# Substitutions in a minibinder against tubulin-specific chaperone A

The target was tubulin-specific chaperone A from *Anaeramoeba flamelloides*.

Target sequence: MSNSVKQIRIKTGACKRLYKEKKYYEMEATKQENKIKELRNKNTDQYTINKQEEILQETRSMIPDCVNRLENYYEGLVELVENERENAEVNQTTQYKDALEIIEEVKQLFD

Starting binder: QSRFFSLRLPFPALDDEAYDKAIRRFRRFVREVDILGDPRQARKARSAYREFMREADDALENGSDDTVIEFTVVVD

In silico complex, binder last:
């Protein structure tokens, strides 16, 4: 496997993992928001609700970190793909095609 | 009461399943800490998780076949 193909695979994997992580914490935050709504509907004491809201904020804080790291890998991957677009030894590989797929999936976050 | 999480992950992880399993175990730990209802412990668990993710990224980019990520965190 050429070094370019290896680097494309690595950055593709990182993008996929970080995009999954972002979605995971978005879903967790929604679950915690719904739990807090249920607690308020049951007239749970304010101290308990305040603690749950602080935990929700900790969950939310994970998302900007994922997005920042995803952006770094995304930009590196776009550069790698562009550099190899005329190289048949690379642009026909499954790694290159997988990279195009994840680039398209996440590009709206950065436009 | 104390809760702890520990893992050892050889790197580069050619086995994406091993990496995914480690992540799921860490996520479970974070959720178990959240049940305790203490935001300081929740923050500590998440800081550890972010640090692990940064170490995994560094190992992926700069690691050798000998690279091993060992990670332990304790929350009280």
């Amino acid at each position: 496997m050429s070094n370019s193909v290896k680097q494309i695979r690595i950055k593709t994997g990182a993008c996929k993992r970080l995009y999954k992580e972002k979605k995971y914490y978005e879903m967790e935050a929604t679950k915690q928001e719904n739990k807090i709504k249920e607690l308020r509907n049951k007239n749970t004491d304010q101290y308990t609700i305040n603690k749950q809201e602080e935990i929700l904020q900790e969950t939310r804080s994970m998302i900007p970190d994922c997005v920042n790291r995803l952006e770094n890998y995304y930009e590196g991957l776009v550069e790698l793909v562009e550099n190899e677009r005329e190289n048949a030894e690379v642009n026909q590989t499954t790694q290159y095609k997988d990279a195009l797929e994840i680039i398209e999936e996440v590009k709206q976050l950065f436009d | 009461q104390s809760r702890f999480f520990s893992l050892r992950l050889p790197f580069p992880a050619l086995d994406d399943e091993a990496y995914d399993k480690a992540i799921r175990r860490f996520r479970r730990f974070v959720r178990e800490v959240d049940i305790l209802g203490d935001p300081r412990q929740a923050r500590k668990a998440r800081s550890a998780y972010r640090e692990f993710m940064r170490e995994a990224d560094d190992a992926l980019e700069n690691g050798s076949d000998d690279t091993v990520i060992e990670f332990t965190v304790v929350v009280d």

All structures and outcomes here are computational predictions, and none was measured in a laboratory.

## Step 1: Pro39Leu, Arg50Leu, Asp57Thr

These substitutions lay in binder helix 2. Pro39 had packed against target Lys51, Glu54 and Ile55, and Arg50 against target Met62 and Asp65. Asp57 had formed a salt bridge with target Arg69 and touched Tyr73.

In silico, affinity declined relative to the starting design, which remained the running best. The binder shifted: Leu39 lost target Glu54, Leu50 met target Tyr25 and Met62, and Thr57 met target Ala14 and Leu18. New salt bridges elsewhere apparently did not offset the lost contacts, including the Arg69 bridge.

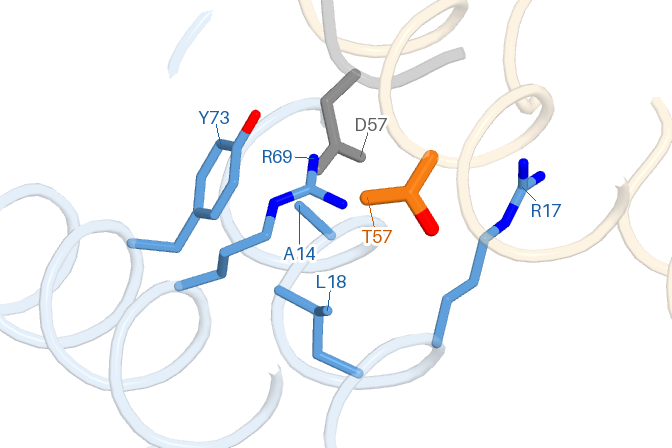
Asp57Thr with target Ala14, Leu18, Arg69 and Tyr73, showing the old side chain in gray, the new one in orange and target residues in blue. These views use one predicted model apiece and draw its polar contacts as dashes; the text counts only contacts that most of the models share.

## Step 2: Asp34Glu, Ala42Gln, Asp57Asn

Binder Asp34 (helix 1) and Ala42 (helix 2) had both rested on target Ile55, while Asp57 paired with target Arg69.

The variant was flagged for a large predicted affinity loss. The binder moved, Glu34 and Gln42 found no lasting partner, and Asn57 only grazed the target. Longer polar side chains may have fitted poorly around Ile55, and neutral asparagine could not keep the salt bridge.

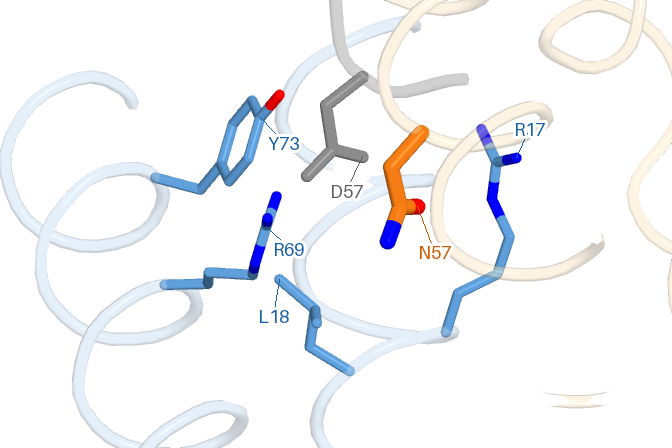
Asp57Asn with target Arg17, Leu18, Arg69 and Tyr73.

## Step 3: Ile23Tyr, Pro39Leu

Binder Ile23, in helix 1, had no persistent target contact. Pro39 had lain against target Lys51, Glu54 and Ile55.

The variant was predicted to bind much worse, and no reliable binding mode emerged. Suspicion fell on Pro39Leu, shared with step 1, since proline's compact, rigid ring may suit that site, but neither substitution was tested alone.

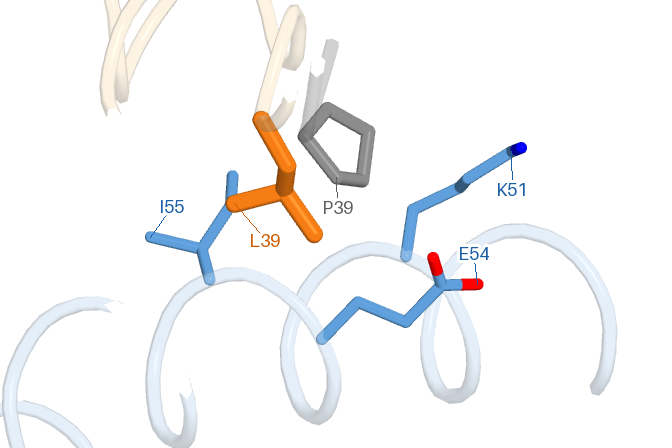
Pro39Leu overlaid on the earlier design's pose, with target Lys51, Glu54 and Ile55.

## Step 4: Arg27Pro, Glu61Asn

Binder Arg27 (helix 1) had formed a salt bridge with target Glu21 and packed against Tyr24. Binder Glu61 (helix 2) had only brushed target Lys11 and Tyr73.

Computed affinity fell far below that of the running best, and the binder could not be placed with confidence. Proline removed the positive charge and, lacking a backbone amide hydrogen, may also have disrupted the helix.

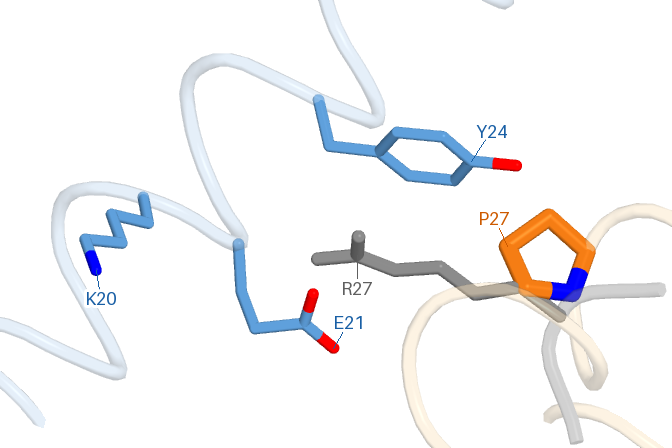
Arg27Pro overlaid on the earlier design's pose, with target Lys20, Glu21 and Tyr24.

## Step 5: Asp16Gln, Tyr19Ile, Ile23Tyr

In binder helix 1, Tyr19 had packed against target Arg17, whereas Asp16 and Ile23 had no regular partners.

The prediction indicated an affinity gain, and this variant became the running best. Gln16 hydrogen-bonded to target Arg17, Ile19 kept the packing, and Tyr23 lay against target Arg17 and Glu21. Binder Ala13 and Leu14 also gained contacts. Together, the substitutions probably engaged both the polar tip and the hydrocarbon stem of Arg17. Ile23Tyr was thus acceptable in this company, which strengthened the suspicion of Pro39Leu.

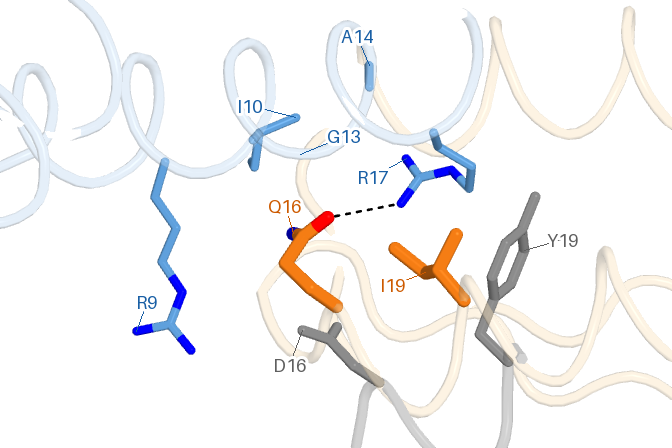
Asp16Gln and Tyr19Ile with target Arg9, Ile10 and Arg17.

## Step 6: Arg46Leu, Tyr49Val, Asp57Trp

In binder helix 2, Arg46 had hydrogen-bonded to target Thr59 and packed against Glu58 and Met62. Tyr49 had hydrogen-bonded to target Glu21 and packed against Tyr25 and Met62. Asp57 had engaged target Arg69 and Tyr73.

The variant was expected to bind far more weakly, and its placement was uncertain. Stripping polar interactions from all these sites at once was a plausible cause.

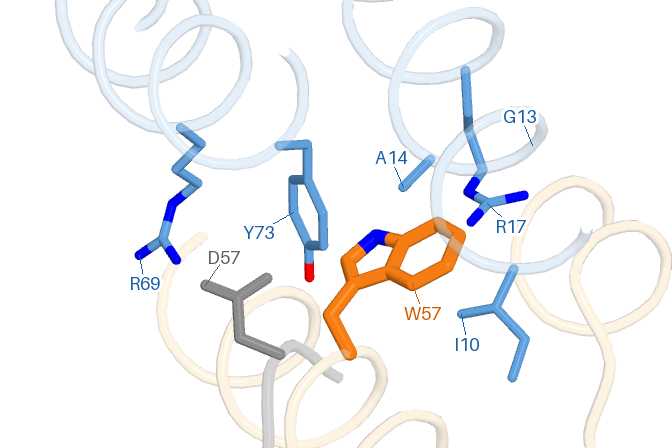
Asp57Trp overlaid on the earlier design's pose, with target Arg17, Arg69 and Tyr73.

## Step 7: Arg50Asn, Asp57Tyr

In the running best, binder Arg50 formed a hydrogen bond with target Ser61 and a salt bridge with Asp65. Binder Asp57 still paired with target Arg69.

In silico, affinity dropped sharply, leaving no dependable model of the complex. Both charge pairs were removed, and tyrosine, like tryptophan, may have been too bulky at position 57.

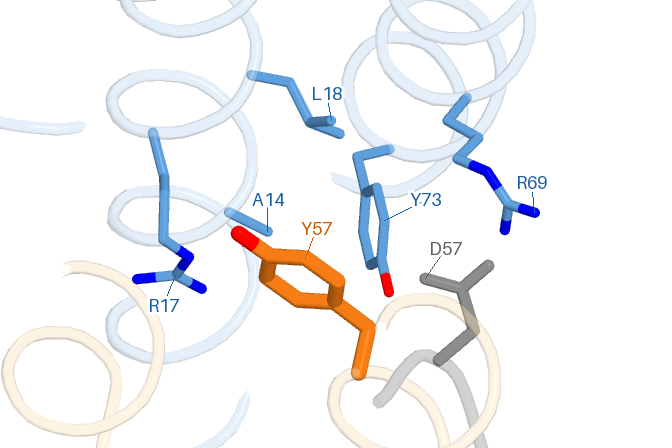
Asp57Tyr overlaid on the earlier design's pose, with target Arg17, Arg69 and Tyr73.

## Step 8: Arg43Asn, Arg50His, Met53Glu

Along binder helix 2, Arg43 had paired with target Glu54 and packed against Glu58, Arg50 had engaged target Ser61 and Asp65, and Met53 had leaned on target Arg69.

A large affinity loss was predicted, with no well-defined binding mode. Removing arginines and adding a glutamate probably made this face a poorer match for the target's acidic residues.

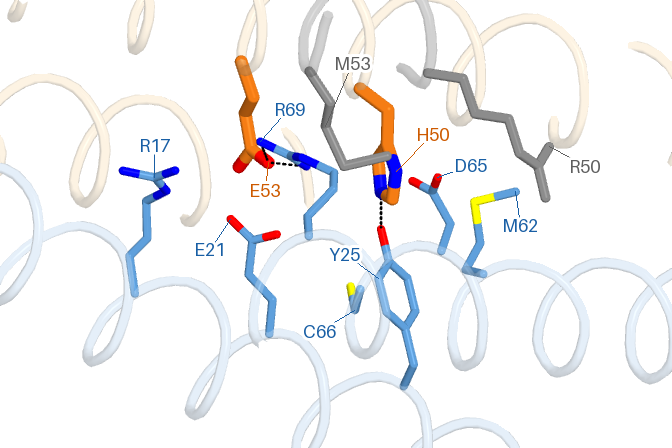
Arg50His and Met53Glu with target Glu21, Met62, Asp65 and Arg69.

## Step 9: Asp20Phe, Arg43Ile, Arg54Tyr

Binder Asp20 (helix 1) had formed a salt bridge with target Arg17, and Arg43 another with target Glu54. Binder Arg54 (helix 2) had scarcely reached target Arg69.

The modelled variant bound much worse. Phe20 packed against target Arg17, Lys20, Glu21 and Tyr24, and Tyr54 against target Arg69, but Ile43 only skimmed target Glu58 and the binder shifted. The added aromatic packing apparently could not replace the original salt bridges.

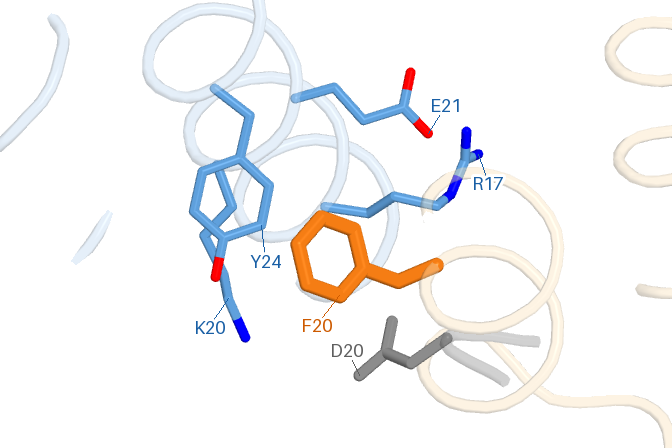
Asp20Phe with target Arg17, Lys20, Glu21 and Tyr24.

## Step 10: Arg46Phe, Arg50Glu

Binder Arg46 had contacted target Glu58, Thr59 and Met62, while Arg50 engaged target Ser61 and Asp65.

Computed affinity declined steeply relative to the running best, and no trustworthy pose was found. Phenylalanine could not supply the hydrogen bond to Thr59, and binder Glu50 would likely have repelled target Asp65.

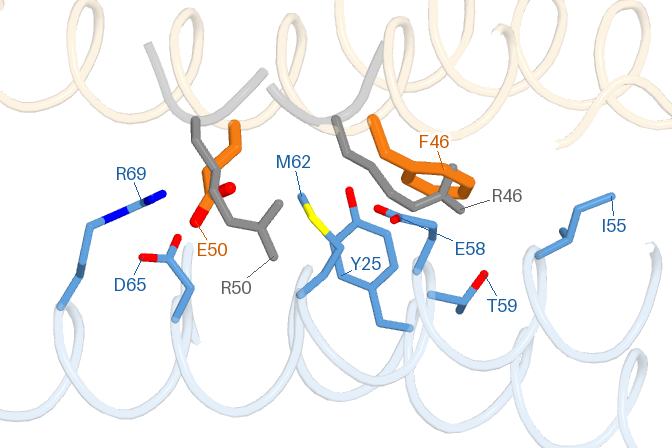
Arg46Phe and Arg50Glu with target Glu58, Thr59, Met62 and Asp65.

## Step 11: Arg50Leu, Ile69Phe

Binder Arg50 had made its polar contacts with target Ser61 and Asp65. Binder Ile69, in strand 2, had no sustained target contact.

The variant was flagged for a predicted affinity gain and became the running best. Leu50 packed against target Met62 and Asp65 and formed a backbone hydrogen bond with target Arg69. Binder Gln16 gained a hydrogen bond to the backbone of target Arg9, while Ala13 and Leu14 lost contacts.

Hydrophobic packing on Met62 may have replaced the salt bridge in a way that asparagine, histidine and glutamate could not. However, Arg50Leu had also appeared in step 1, and binder Phe69, though still unengaged, could have contributed indirectly.

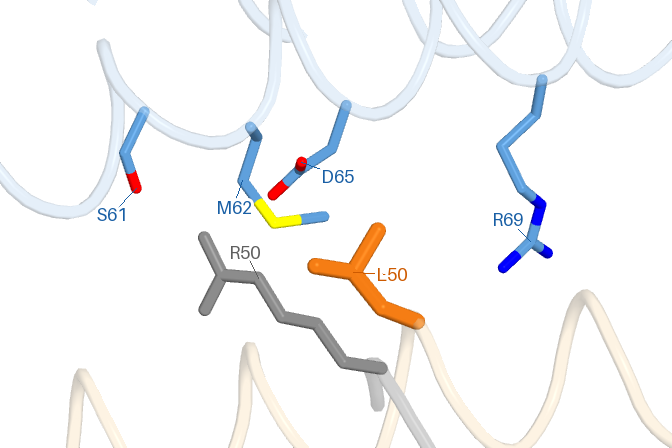
Arg50Leu with target Ser61, Met62, Asp65 and Arg69.

## Step 12: Ala42Arg, Glu55Ile, Leu60Ala

In binder helix 2, Ala42 had rested on target Ile55, Glu55 had no stable partner, and Leu60 had lightly touched target Ile10 and Arg17.

The variant was predicted to bind much worse. Arg42 formed salt bridges with target Glu54 and Glu58, binder Ile55 remained unengaged, and Ala60 grazed target Ile10. The new local contacts did not explain the decline, but binder Gln16 lost its bond to target Arg9, and Asp20 its bridge to target Arg17.

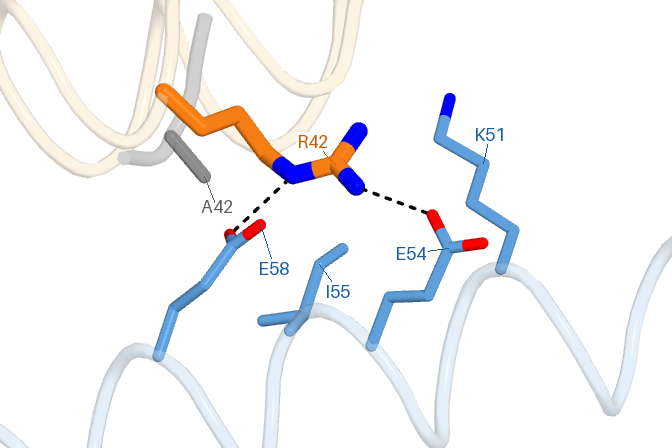
Ala42Arg with target Lys51, Glu54, Ile55 and Glu58.

## Step 13: Val30Phe, Arg43Gln, Arg46Lys

Binder Val30 (helix 1) had just reached target Tyr25. Arg43 had paired with target Glu58, and Arg46 had contacted target Glu58, Thr59 and Met62.

In silico, affinity fell far below that of the running best, and the binding mode was unresolved. Gln43 lacked the charge, Lys46 lacked arginine's broad hydrogen-bonding head, and Phe30 may have crowded the interface. Any of these could have been responsible.

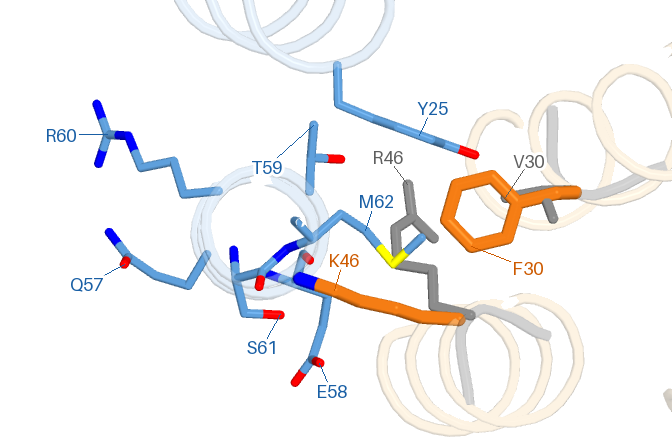
Arg46Lys and Val30Phe overlaid on the earlier design's pose, with target Tyr25, Glu58, Thr59 and Met62.

## Step 14: Gln16Glu, Arg54Tyr, Leu60Phe

Binder Gln16 had hydrogen-bonded to target Arg17 and the backbone of Arg9. Arg54 had sat near the like-charged target Arg69, and Leu60 had brushed target Ile10 and Arg17.

The prediction indicated an affinity loss. Phe60 packed against target Ile10 and Tyr54 grazed target Arg69, but Glu16 lost its hydrogen bonds. Unlike glutamine, a glutamate side chain cannot donate to a backbone carbonyl, which may have outweighed the relief of repulsion.

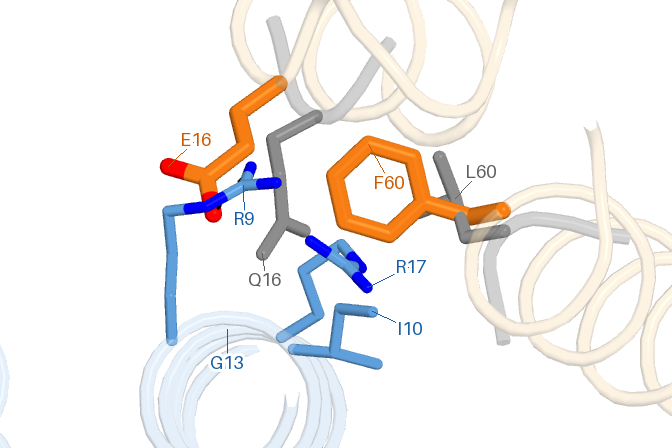
Gln16Glu and Leu60Phe with target Arg9, Ile10 and Arg17.

## Step 15: Phe4Leu, Arg24Glu, Asp57Thr

Binder Phe4 (strand 1) and Arg24 (helix 1) had no consistent target contacts. Asp57 by then paired with target Arg17.

The variant was expected to bind better and became the running best. Glu24 formed a salt bridge with target Lys20, Thr57 packed against target Tyr73, and Leu4 remained unengaged. The charge reversal probably suited this basic stretch of the target, although it was not isolated. Asp57Thr, also present in step 1, may have been easier to accept once Asp57 no longer bridged to target Arg69.

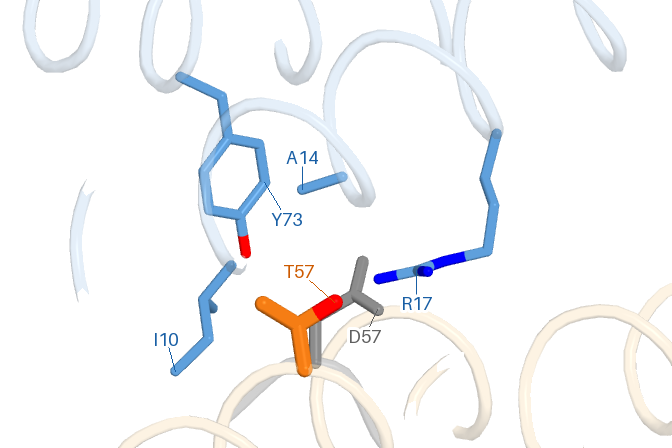
Asp57Thr with target Ile10, Ala14, Arg17 and Tyr73.

## Step 16: Pro39Leu, Leu60Ala

Binder Pro39 had retained its packing against target Lys51, Glu54 and Ile55, while Leu60 lightly touched target Lys6, Ile10 and Arg17.

Computed affinity declined greatly, and the binder had no credible placement. Each substitution had previously appeared only in weaker-scoring variants, so either could have contributed.

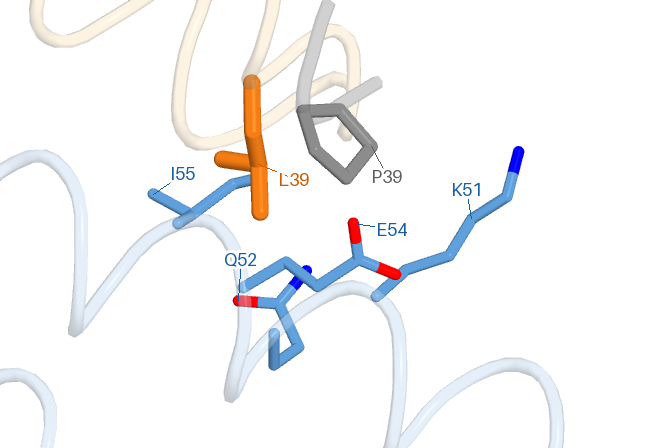
Pro39Leu overlaid on the earlier design's pose, with target Lys51, Glu54 and Ile55.

## Step 17: Phe11Gln, Pro39Leu, Leu60Ala

This step combined the same substitutions at binder Pro39 and Leu60 with one at Phe11, a loop residue without a steady partner on the target.

A large affinity loss was again predicted, and the pose remained uncertain. Phe11Gln did not rescue the pair.

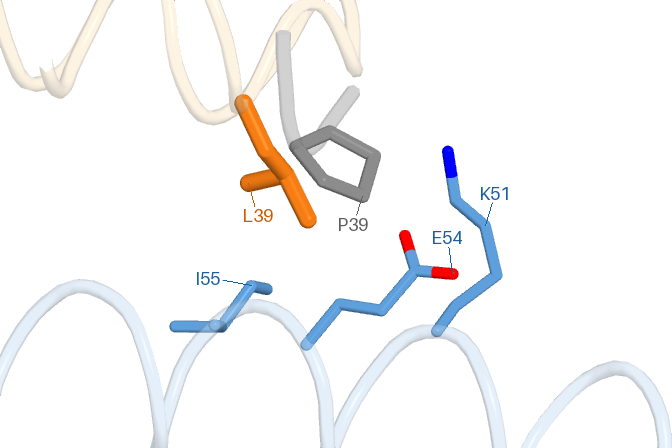
Pro39Leu with target Lys51, Glu54 and Ile55.

## Final design and target preferences

The best design came from step 15 and carried Phe4Leu, Asp16Gln, Tyr19Ile, Ile23Tyr, Arg24Glu, Arg50Leu, Asp57Thr and Ile69Phe. It was predicted to bind far better than the starting design, with a confidently modelled interface.

Final binder: QSRLFSLRLPFPALDQEAIDKAYERFRRFVREVDILGDPRQARKARSAYLEFMREATDALENGSDDTVFEFTVVVD

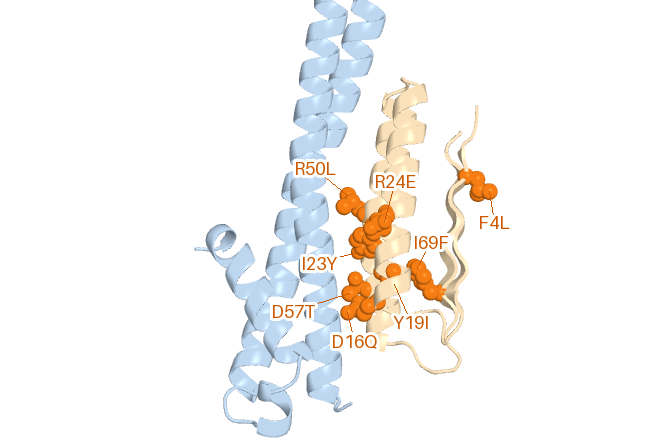
The final complex, with the target in pale blue, the binder in pale orange and side chains that differ from the start as orange spheres.

Substitutions were always tested in groups, so preferences at single positions remain inferences. On binder helix 1, the predictions favored surrounding target Arg17 with a hydrogen-bonding amide at position 16, an acid at 20 and packing side chains at 19 and 23. They also favored an acid at 24 opposite target Lys20, and retained Arg27 and Arg31 against target Glu21 and Tyr24.

On binder helix 2, they favored compact Pro39 and Ala42 against target Ile55, arginines at 43 and 46 facing target Glu58 and Thr59, and Tyr49 hydrogen-bonded to target Glu21. Leucine at 50 against target Met62 and threonine at 57 against target Tyr73 suited the improved binder, though not the combination in step 1.

The predictions argued against replacing binder Pro39, Arg43 or Arg46, placing proline within helix 1, enlarging position 42, putting an aromatic residue at 57 or shrinking Leu60. New contacts generally did not help when they came at the expense of established hydrogen bonds and salt bridges around target Arg17.